The target is a LuxR family transcriptional regulator from Bacteroidota: MIKVHIADDHKMLVEGLRLAINESEVAEVSDVSFSLNECRKMLTQALPDVLLLDISMPDGNGIEFCSEIHESYPGVKILILTSHDEYTMVNRAMSAGASGYILKNALSEEVIKGIETVLSGEIFLSHQIDLLVKKCTGDTVWLTVREQELLCHIVNGLTNQEIAEQMYLSVETIKTYRKNLIQKLGARNSMDLVRIAIQDKWI

The starting nanobody, numbered sequentially along its chain: QLQLVESGGGLVQAGGSLRLSCTASGSTYYMGWFRQGPGKEREFVAYIIVSDGSTYYADSVKGRFTISRDNAKNTLYLQMNSLKSEDTAVYYCAADSSEDDDDENVWGKGTRVTVSS

The predicted pose of the binder on its target:
Amino acid sequence: MIKVHIADDHKMLVEGLRLAINESEVAEVSDVSFSLNECRKMLTQALPDVLLLDISMPDGNGIEFCSEIHESYPGVKILILTSHDEYTMVNRAMSAGASGYILKNALSEEVIKGIETVLSGEIFLSHQIDLLVKKCTGDTVWLTVREQELLCHIVNGLTNQEIAEQMYLSVETIKTYRKNLIQKLGARNSMDLVRIAIQDKWI
Amino acid sequence: QLQLVESGGGLVQAGGSLRLSCTASGSTYYMGWFRQGPGKEREFVAYIIVSDGSTYYADSVKGRFTISRDNAKNTLYLQMNSLKSEDTAVYYCAADSSEDDDDENVWGKGTRVTVSS
């Protein structure tokens, strides 16, 4: 029986998901947490097969938490459950180590299929997100893991030297990456890059 | 090394006004304001391009905030009117480093604005 941990602060959604998952005969909800801090504590005591994670949690950034859990517990598959349907949010979540991305308005059958899919080692995107990604391929800007990491450091105000130290790259490489990122996102300057990153939710 | 010094933060009642200042130690090509509220991610507020005076505002502050600059003093201003509790944040001044080829932003240490209900 597949063990699922639900981390989401919306109690009615959690109860609906618990019923659907437990009735599926595929998986069971082993734990529920209503904050990132509570989730972190529970994960030290018991690891699920799948973490169903809301990125809009009251006590922090769920995408940063996703990265933390992926690095700390690489055997746990992370399936994002969120109301955010922007392409840039999908990019950020997948770059942070998520194995799938599901909208909260998805049918319960999609959530169960997602659980099975990520455990098979495949990526799962709910139907609306899958259509979004297909629509955006070819002409849509896509950031690599390195580019996403760089953008986060730039927004947090790190200098080129500090970024180079964090990313284990040379300062000259960081200067080149920053210049390329400004061009790639269509920013007019480095301050405009920070504006775009924040307003278009690249971070 | 370019330095930015913010001032003018403080406690103000909702509906009130406050003016922030940021003095740069040297010439800049662009300057702007960002903010970070309690438990929130950094937000864009406004920026200005020195050469042509073009201004850009976040939708959340458009019509209430005005960015301006005194070129002779290398001083950036943010006039904040009709303040709301949502405007409570540390406000950061940012500018280019004045180095032609590094594309680095320089950030001030911030000035705290608290809007009481």

All structures and binding effects described here were computed, not measured.

The first design combined Y47N, D103S and N105E, and per the model it severely impaired recognition of the target. The binder's Tyr47, at the start of CDR2, had hydrogen-bonded to target Arg188 and Asp192. In CDR3, Asp103 had formed a salt bridge with target Lys179, and Asn105 had bonded to the backbone of target Ser190 and Met191. The mutant could not be placed reliably, and no single mutation could be blamed.

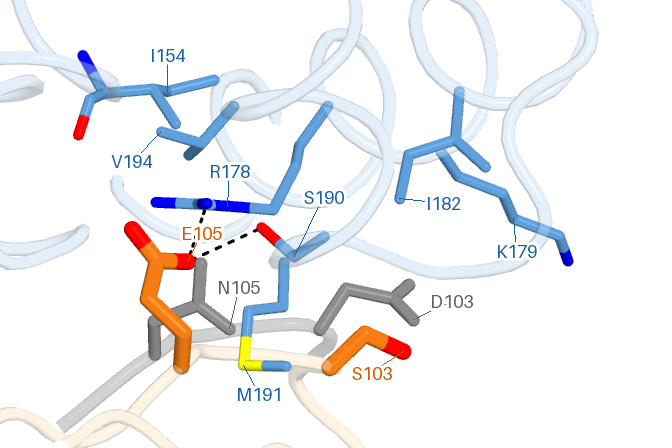
N105E and D103S near target Arg178, Lys179, Ser190 and Met191, with old side chains gray, new ones orange and target residues blue. Dashes in these pictures mark polar contacts in a single prediction; only those that persist from model to model count as bonds in the text.

Y47N alone came next, and the predicted call was greatly reduced binding. Again no dependable complex emerged. Besides making its hydrogen bonds, the tyrosine had lain against target Met191, Asp192 and Arg195, a patch that asparagine was probably too short to cover.

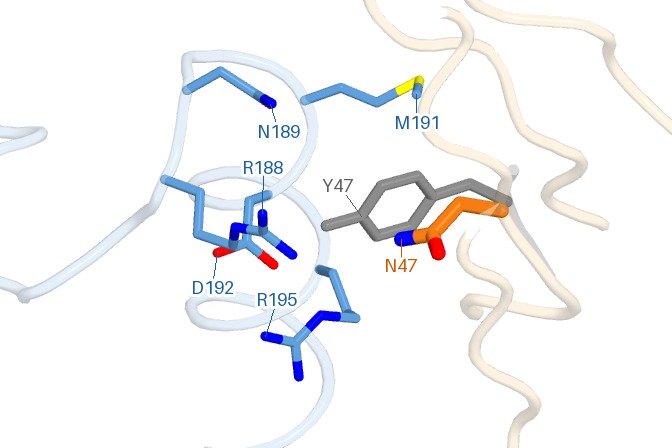
Y47N beside target Arg188, Met191, Asp192 and Arg195.

D96S, near the start of CDR3, was predicted to make the binder more potent and was carried forward. Asp96 had made no stable contact, and serine only grazed target Met191. Elsewhere, binder Arg42 gained a hydrogen bond to the backbone of target Val155, and binder Asp101 paired backbones with target Ser190, while other CDR3 contacts lapsed. The benefit may have come from letting the loop settle differently.

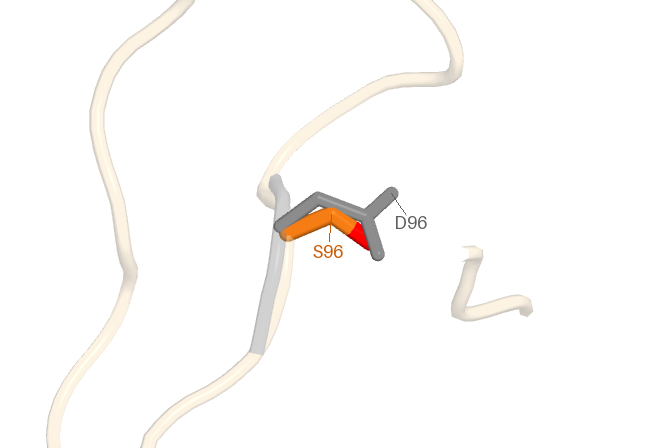
D96S, with no target residue close enough to be drawn.

The computed verdict on D102L, E104Y and N105D together was sharply reduced binding. Binder Asp102 had rested against target Lys179, and binder Glu104 against target Thr159 and Asn160. With three contacting residues changed and no credible docking, the cause stayed unresolved.

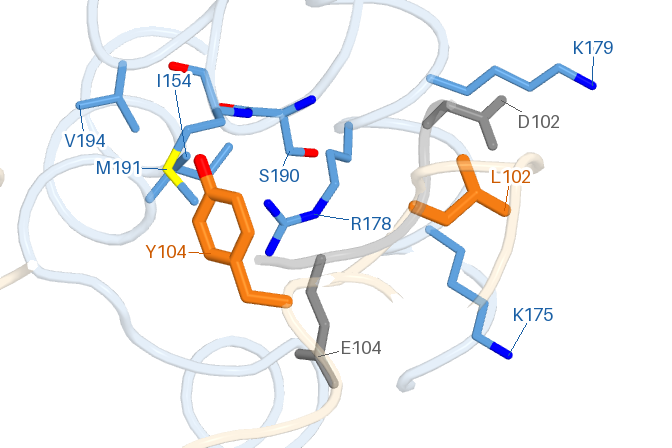
E104Y and D102L with target Lys175, Arg178, Lys179 and Ser190.

When N105D was introduced by itself, the prediction was weaker binding. Aspartate still sat against target Ser190 and Met191 but lost the hydrogen bonds to their backbone. Holding a charge against this partly hydrophobic surface was probably costly.

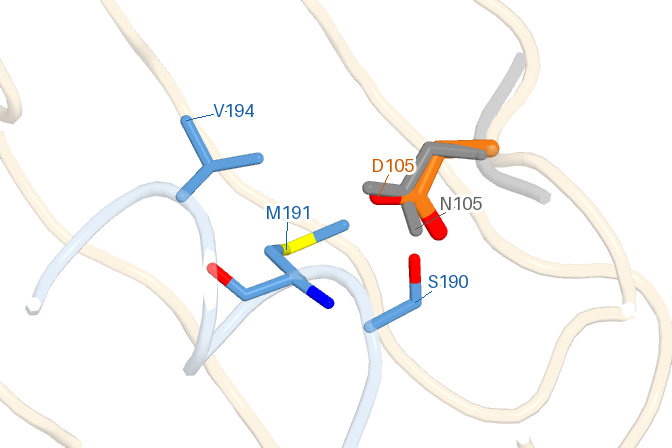
N105D beside target Ser190, Met191 and Val194.

The design carrying S96E, S97A and N105D showed a large loss in predicted affinity. Binder Ser96 and Ser97 had made little or no contact, and the mutant found no convincing placement. The drop exceeded that of N105D alone, suggesting that one or both of the other mutations added harm.

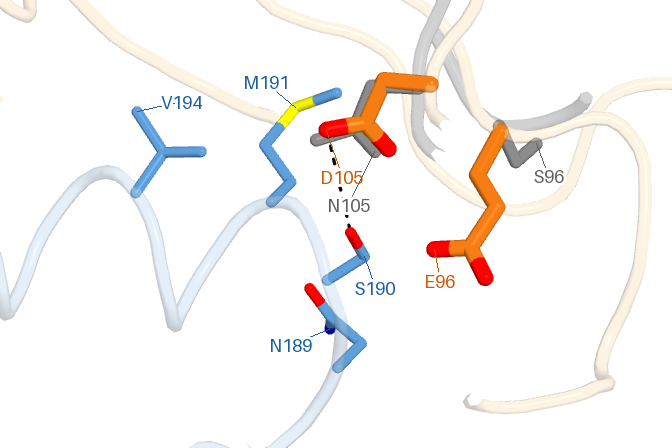
N105D and S96E near target Asn189, Ser190, Met191 and Val194.

According to the model, Y30Q in CDR1 badly impaired recognition. Glutamine touched target Asn189 and Met191 just as tyrosine had, so the local contacts did not explain the loss. A flat ring may have covered them better, and binder Asp101 also lost its backbone bond to target Ser190.

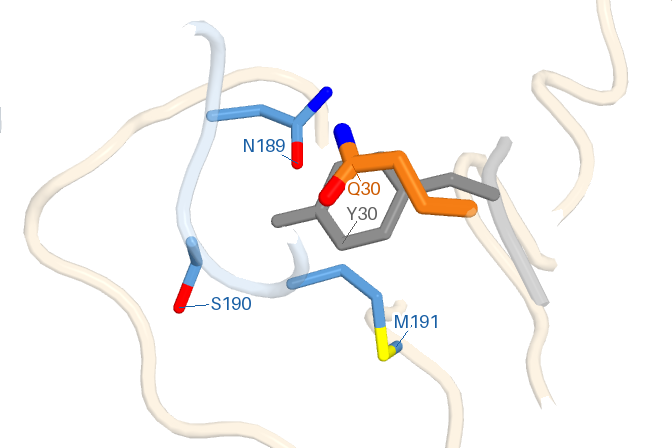
Y30Q beside target Asn189, Ser190 and Met191.

For D102L, E104F and N105D, the predicted call was much weaker binding. Two acidic side chains that had met target Lys179, Thr159 and Asn160 became hydrophobic, alongside the unfavorable aspartate at binder position 105. As with the tyrosine version, there was no trustworthy complex to interpret.

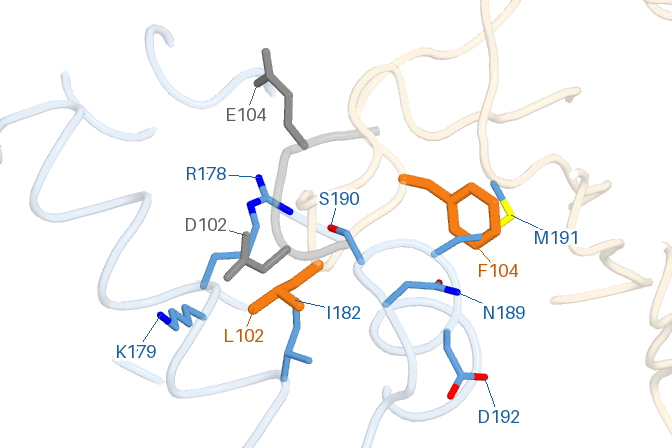
D102L and E104F laid onto the earlier design's pose, near target Arg178, Lys179, Ile182 and Ser190.

Y47T left the modelled binder far less potent than the best design so far. Threonine kept contact with target Met191 but lost both the packing and the hydrogen bond with Asp192, and binder Tyr56 lost its bond to target Arg188. A hydroxyl so close to the backbone apparently could not replace one at the tip of a ring.

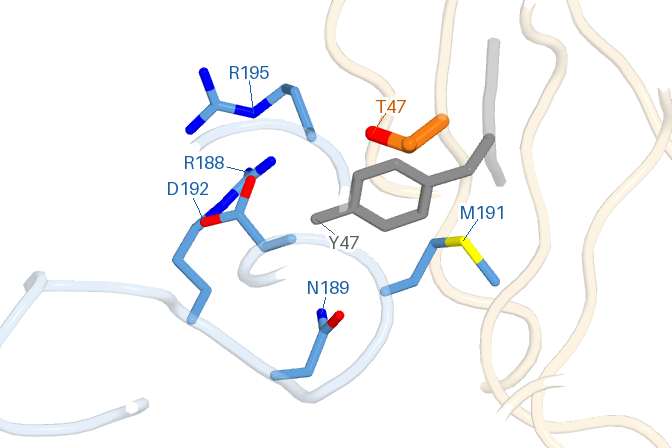
Y47T with target Arg188, Met191, Asp192 and Arg195.

The model's verdict on S96P was reduced binding. Proline made more contact than serine had, lying against target Asn189 and Met191, but binder Asp101 lost its hold on target Asn189 and Ser190. The rigid residue may have constrained CDR3 unfavorably.

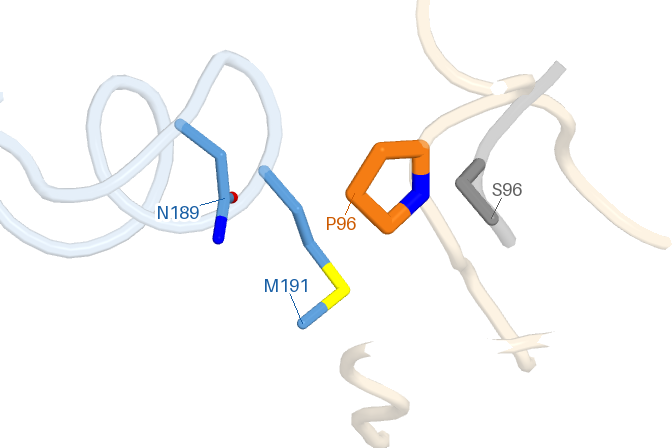
S96P beside target Asn189 and Met191.

With N105I introduced, predicted binding improved, and the mutation joined D96S in the best design so far. Isoleucine gave up the hydrogen bonds to the backbone of target Ser190 and Met191, yet stayed against both and reached Val194. Binder Ala94 and Phe34 also picked up target Met191 and Arg195, respectively. Hydrophobic packing on this helix seemed to be worth more than the lost bonds.

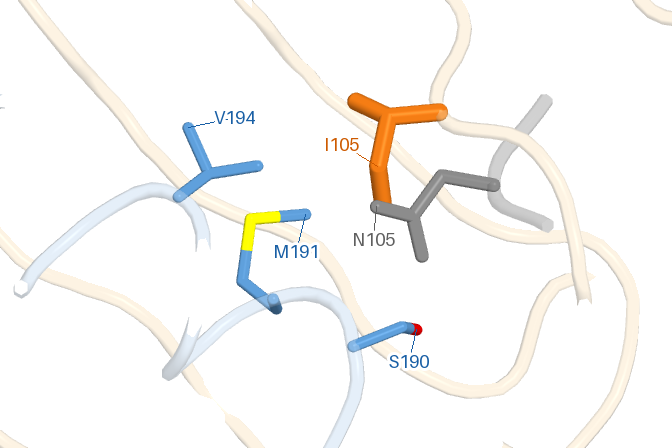
N105I beside target Ser190, Met191 and Val194.

I49T, in CDR2, showed essentially no change in predicted affinity and was not kept. Isoleucine had only brushed target Asn189 and threonine made no lasting contact, consistent with a peripheral position.

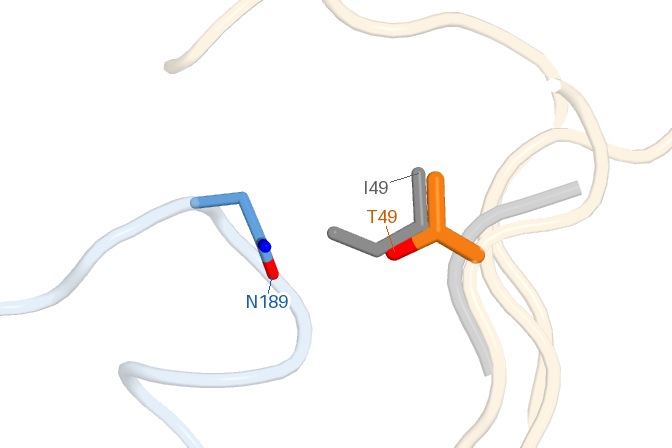
I49T near target Asn189.

Per the model, Y47Q strongly impaired recognition. Glutamine retained target Met191 but lost Asp192 and Arg195. Although longer than asparagine or threonine, it reproduced neither the ring's broad packing nor the hydroxyl's hydrogen bond.

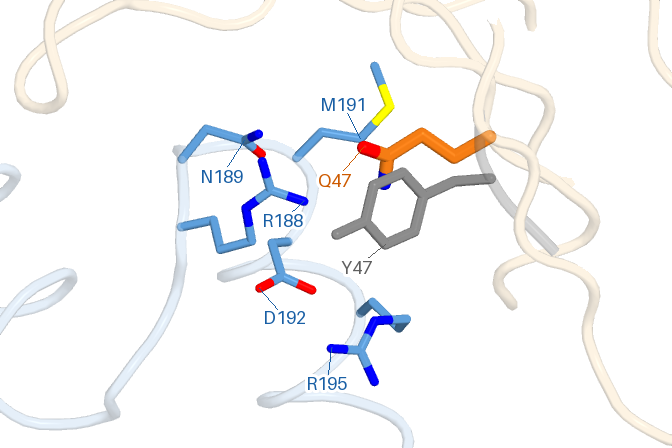
Y47Q among target Arg188, Met191, Asp192 and Arg195.

Y47R followed, and the predicted call was a steep drop in binding. Arginine likewise kept only Met191 of the tyrosine's target partners, and it brought a positive charge close to target Arg188. Repulsion may have contributed, but the neutral replacements pointed to the missing tyrosine as the common problem.

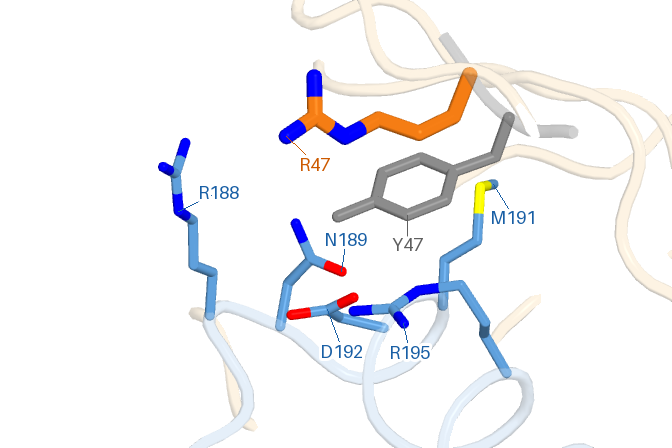
Y47R near target Arg188, Met191, Asp192 and Arg195.

Y29N, S97G and E104R together made the binder more potent in the model, and all three were carried forward. Binder position 29 had no stable contact before or after, and Gly97 only skimmed target Ser190. Binder Arg104 stayed against target Thr159 but bonded to the backbone of Gly157, where glutamate had used that of Asn160. Binder Ser96 gained a hydrogen bond to target Ser190, while binder Ile105 and Trp107 reached target Val155 and Ile198, respectively. CDR3 appeared to have reseated, though no single mutation could take the credit.

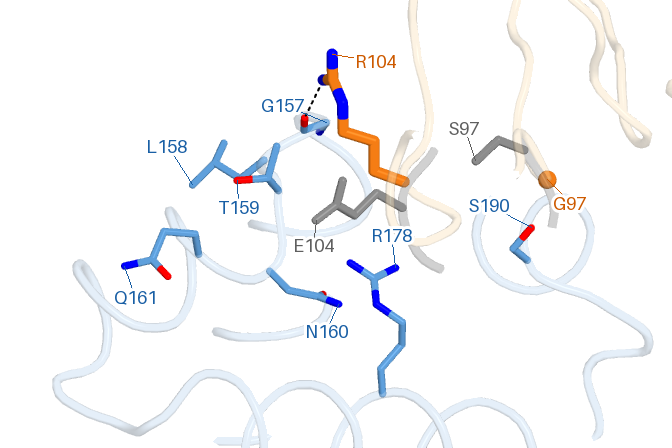
E104R and S97G with target Gly157, Thr159, Asn160 and Ser190.

The computed verdict on A95H, D103R and I105W was greatly reduced binding. Binder Ala95 and Asp103 had made only glancing contacts, whereas Ile105 had nestled among target Val155, Met191 and Val194. Three larger side chains may have crowded the interface, but without a reliable structure that remained a guess.

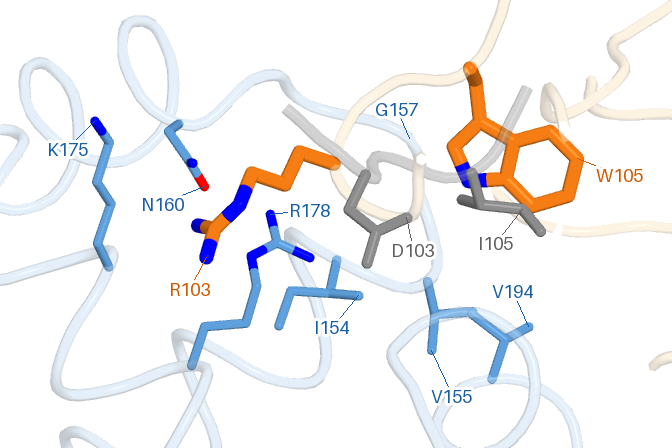
I105W and D103R near target Val155, Asn160, Arg178 and Val194.

When I105Y was introduced, the prediction was severe impairment. Tyrosine reached target Ile154 and restored hydrogen bonds to the backbone of Ser190 and Met191, but it lost Val155, and binder Ala94 came off target Met191. The ring was probably too bulky for a site that suited isoleucine, whatever bonds it added.

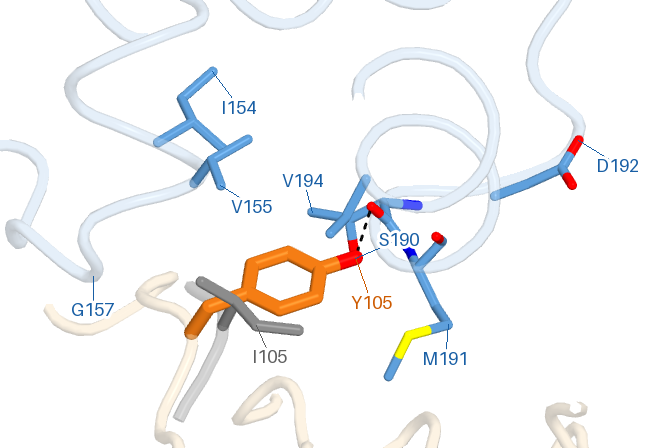
I105Y among target Ile154, Val155, Ser190, Met191 and Val194.

R104F showed a loss in predicted affinity. Phenylalanine still lay against target Thr159, but the hydrogen bond to the backbone of Gly157 disappeared, and binder Ile105 slipped off target Val155. This target loop seemed to prefer a polar partner to packing alone.

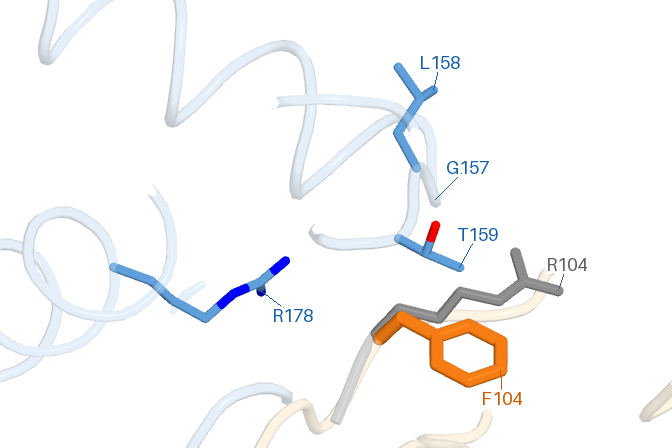
R104F beside target Gly157, Leu158, Thr159 and Arg178.

The best design overall carried Y29N, D96S, S97G, E104R and N105I, and was predicted to bind far better than the starting nanobody, with a confidently modelled interface: QLQLVESGGGLVQAGGSLRLSCTASGSTNYMGWFRQGPGKEREFVAYIIVSDGSTYYADSVKGRFTISRDNAKNTLYLQMNSLKSEDTAVYYCAASGSEDDDDRIVWGKGTRVTVSS

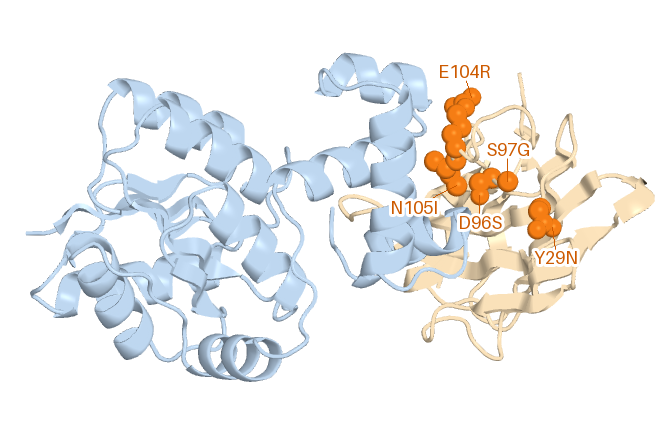
The final complex, with the target pale blue, the binder pale orange and the side chains that differ from the start as orange spheres.

The predictions favored a binder that covered the target helix from Ser190 to Gln199, especially Met191, with aromatic and compact hydrophobic side chains. Binder position 47 needed tyrosine, which combined broad packing with a hydrogen bond to target Asp192, and position 30 strongly preferred tyrosine to glutamine. Position 105 did best with isoleucine, set among target Val155, Met191 and Val194. The binder's Phe34, Phe44, Tyr56, Ala94 and Trp107 completed the interface but were never varied.

Around that core, the model favored a small polar serine at binder position 96 and a hydrogen-bonding arginine at 104, the latter adopted together with Asn29 and Gly97. It disfavored replacing Tyr30 or Tyr47 with nonaromatic polar residues, putting aspartate or a bulky ring at 105, stiffening 96 with proline, and trading Arg104 for phenylalanine.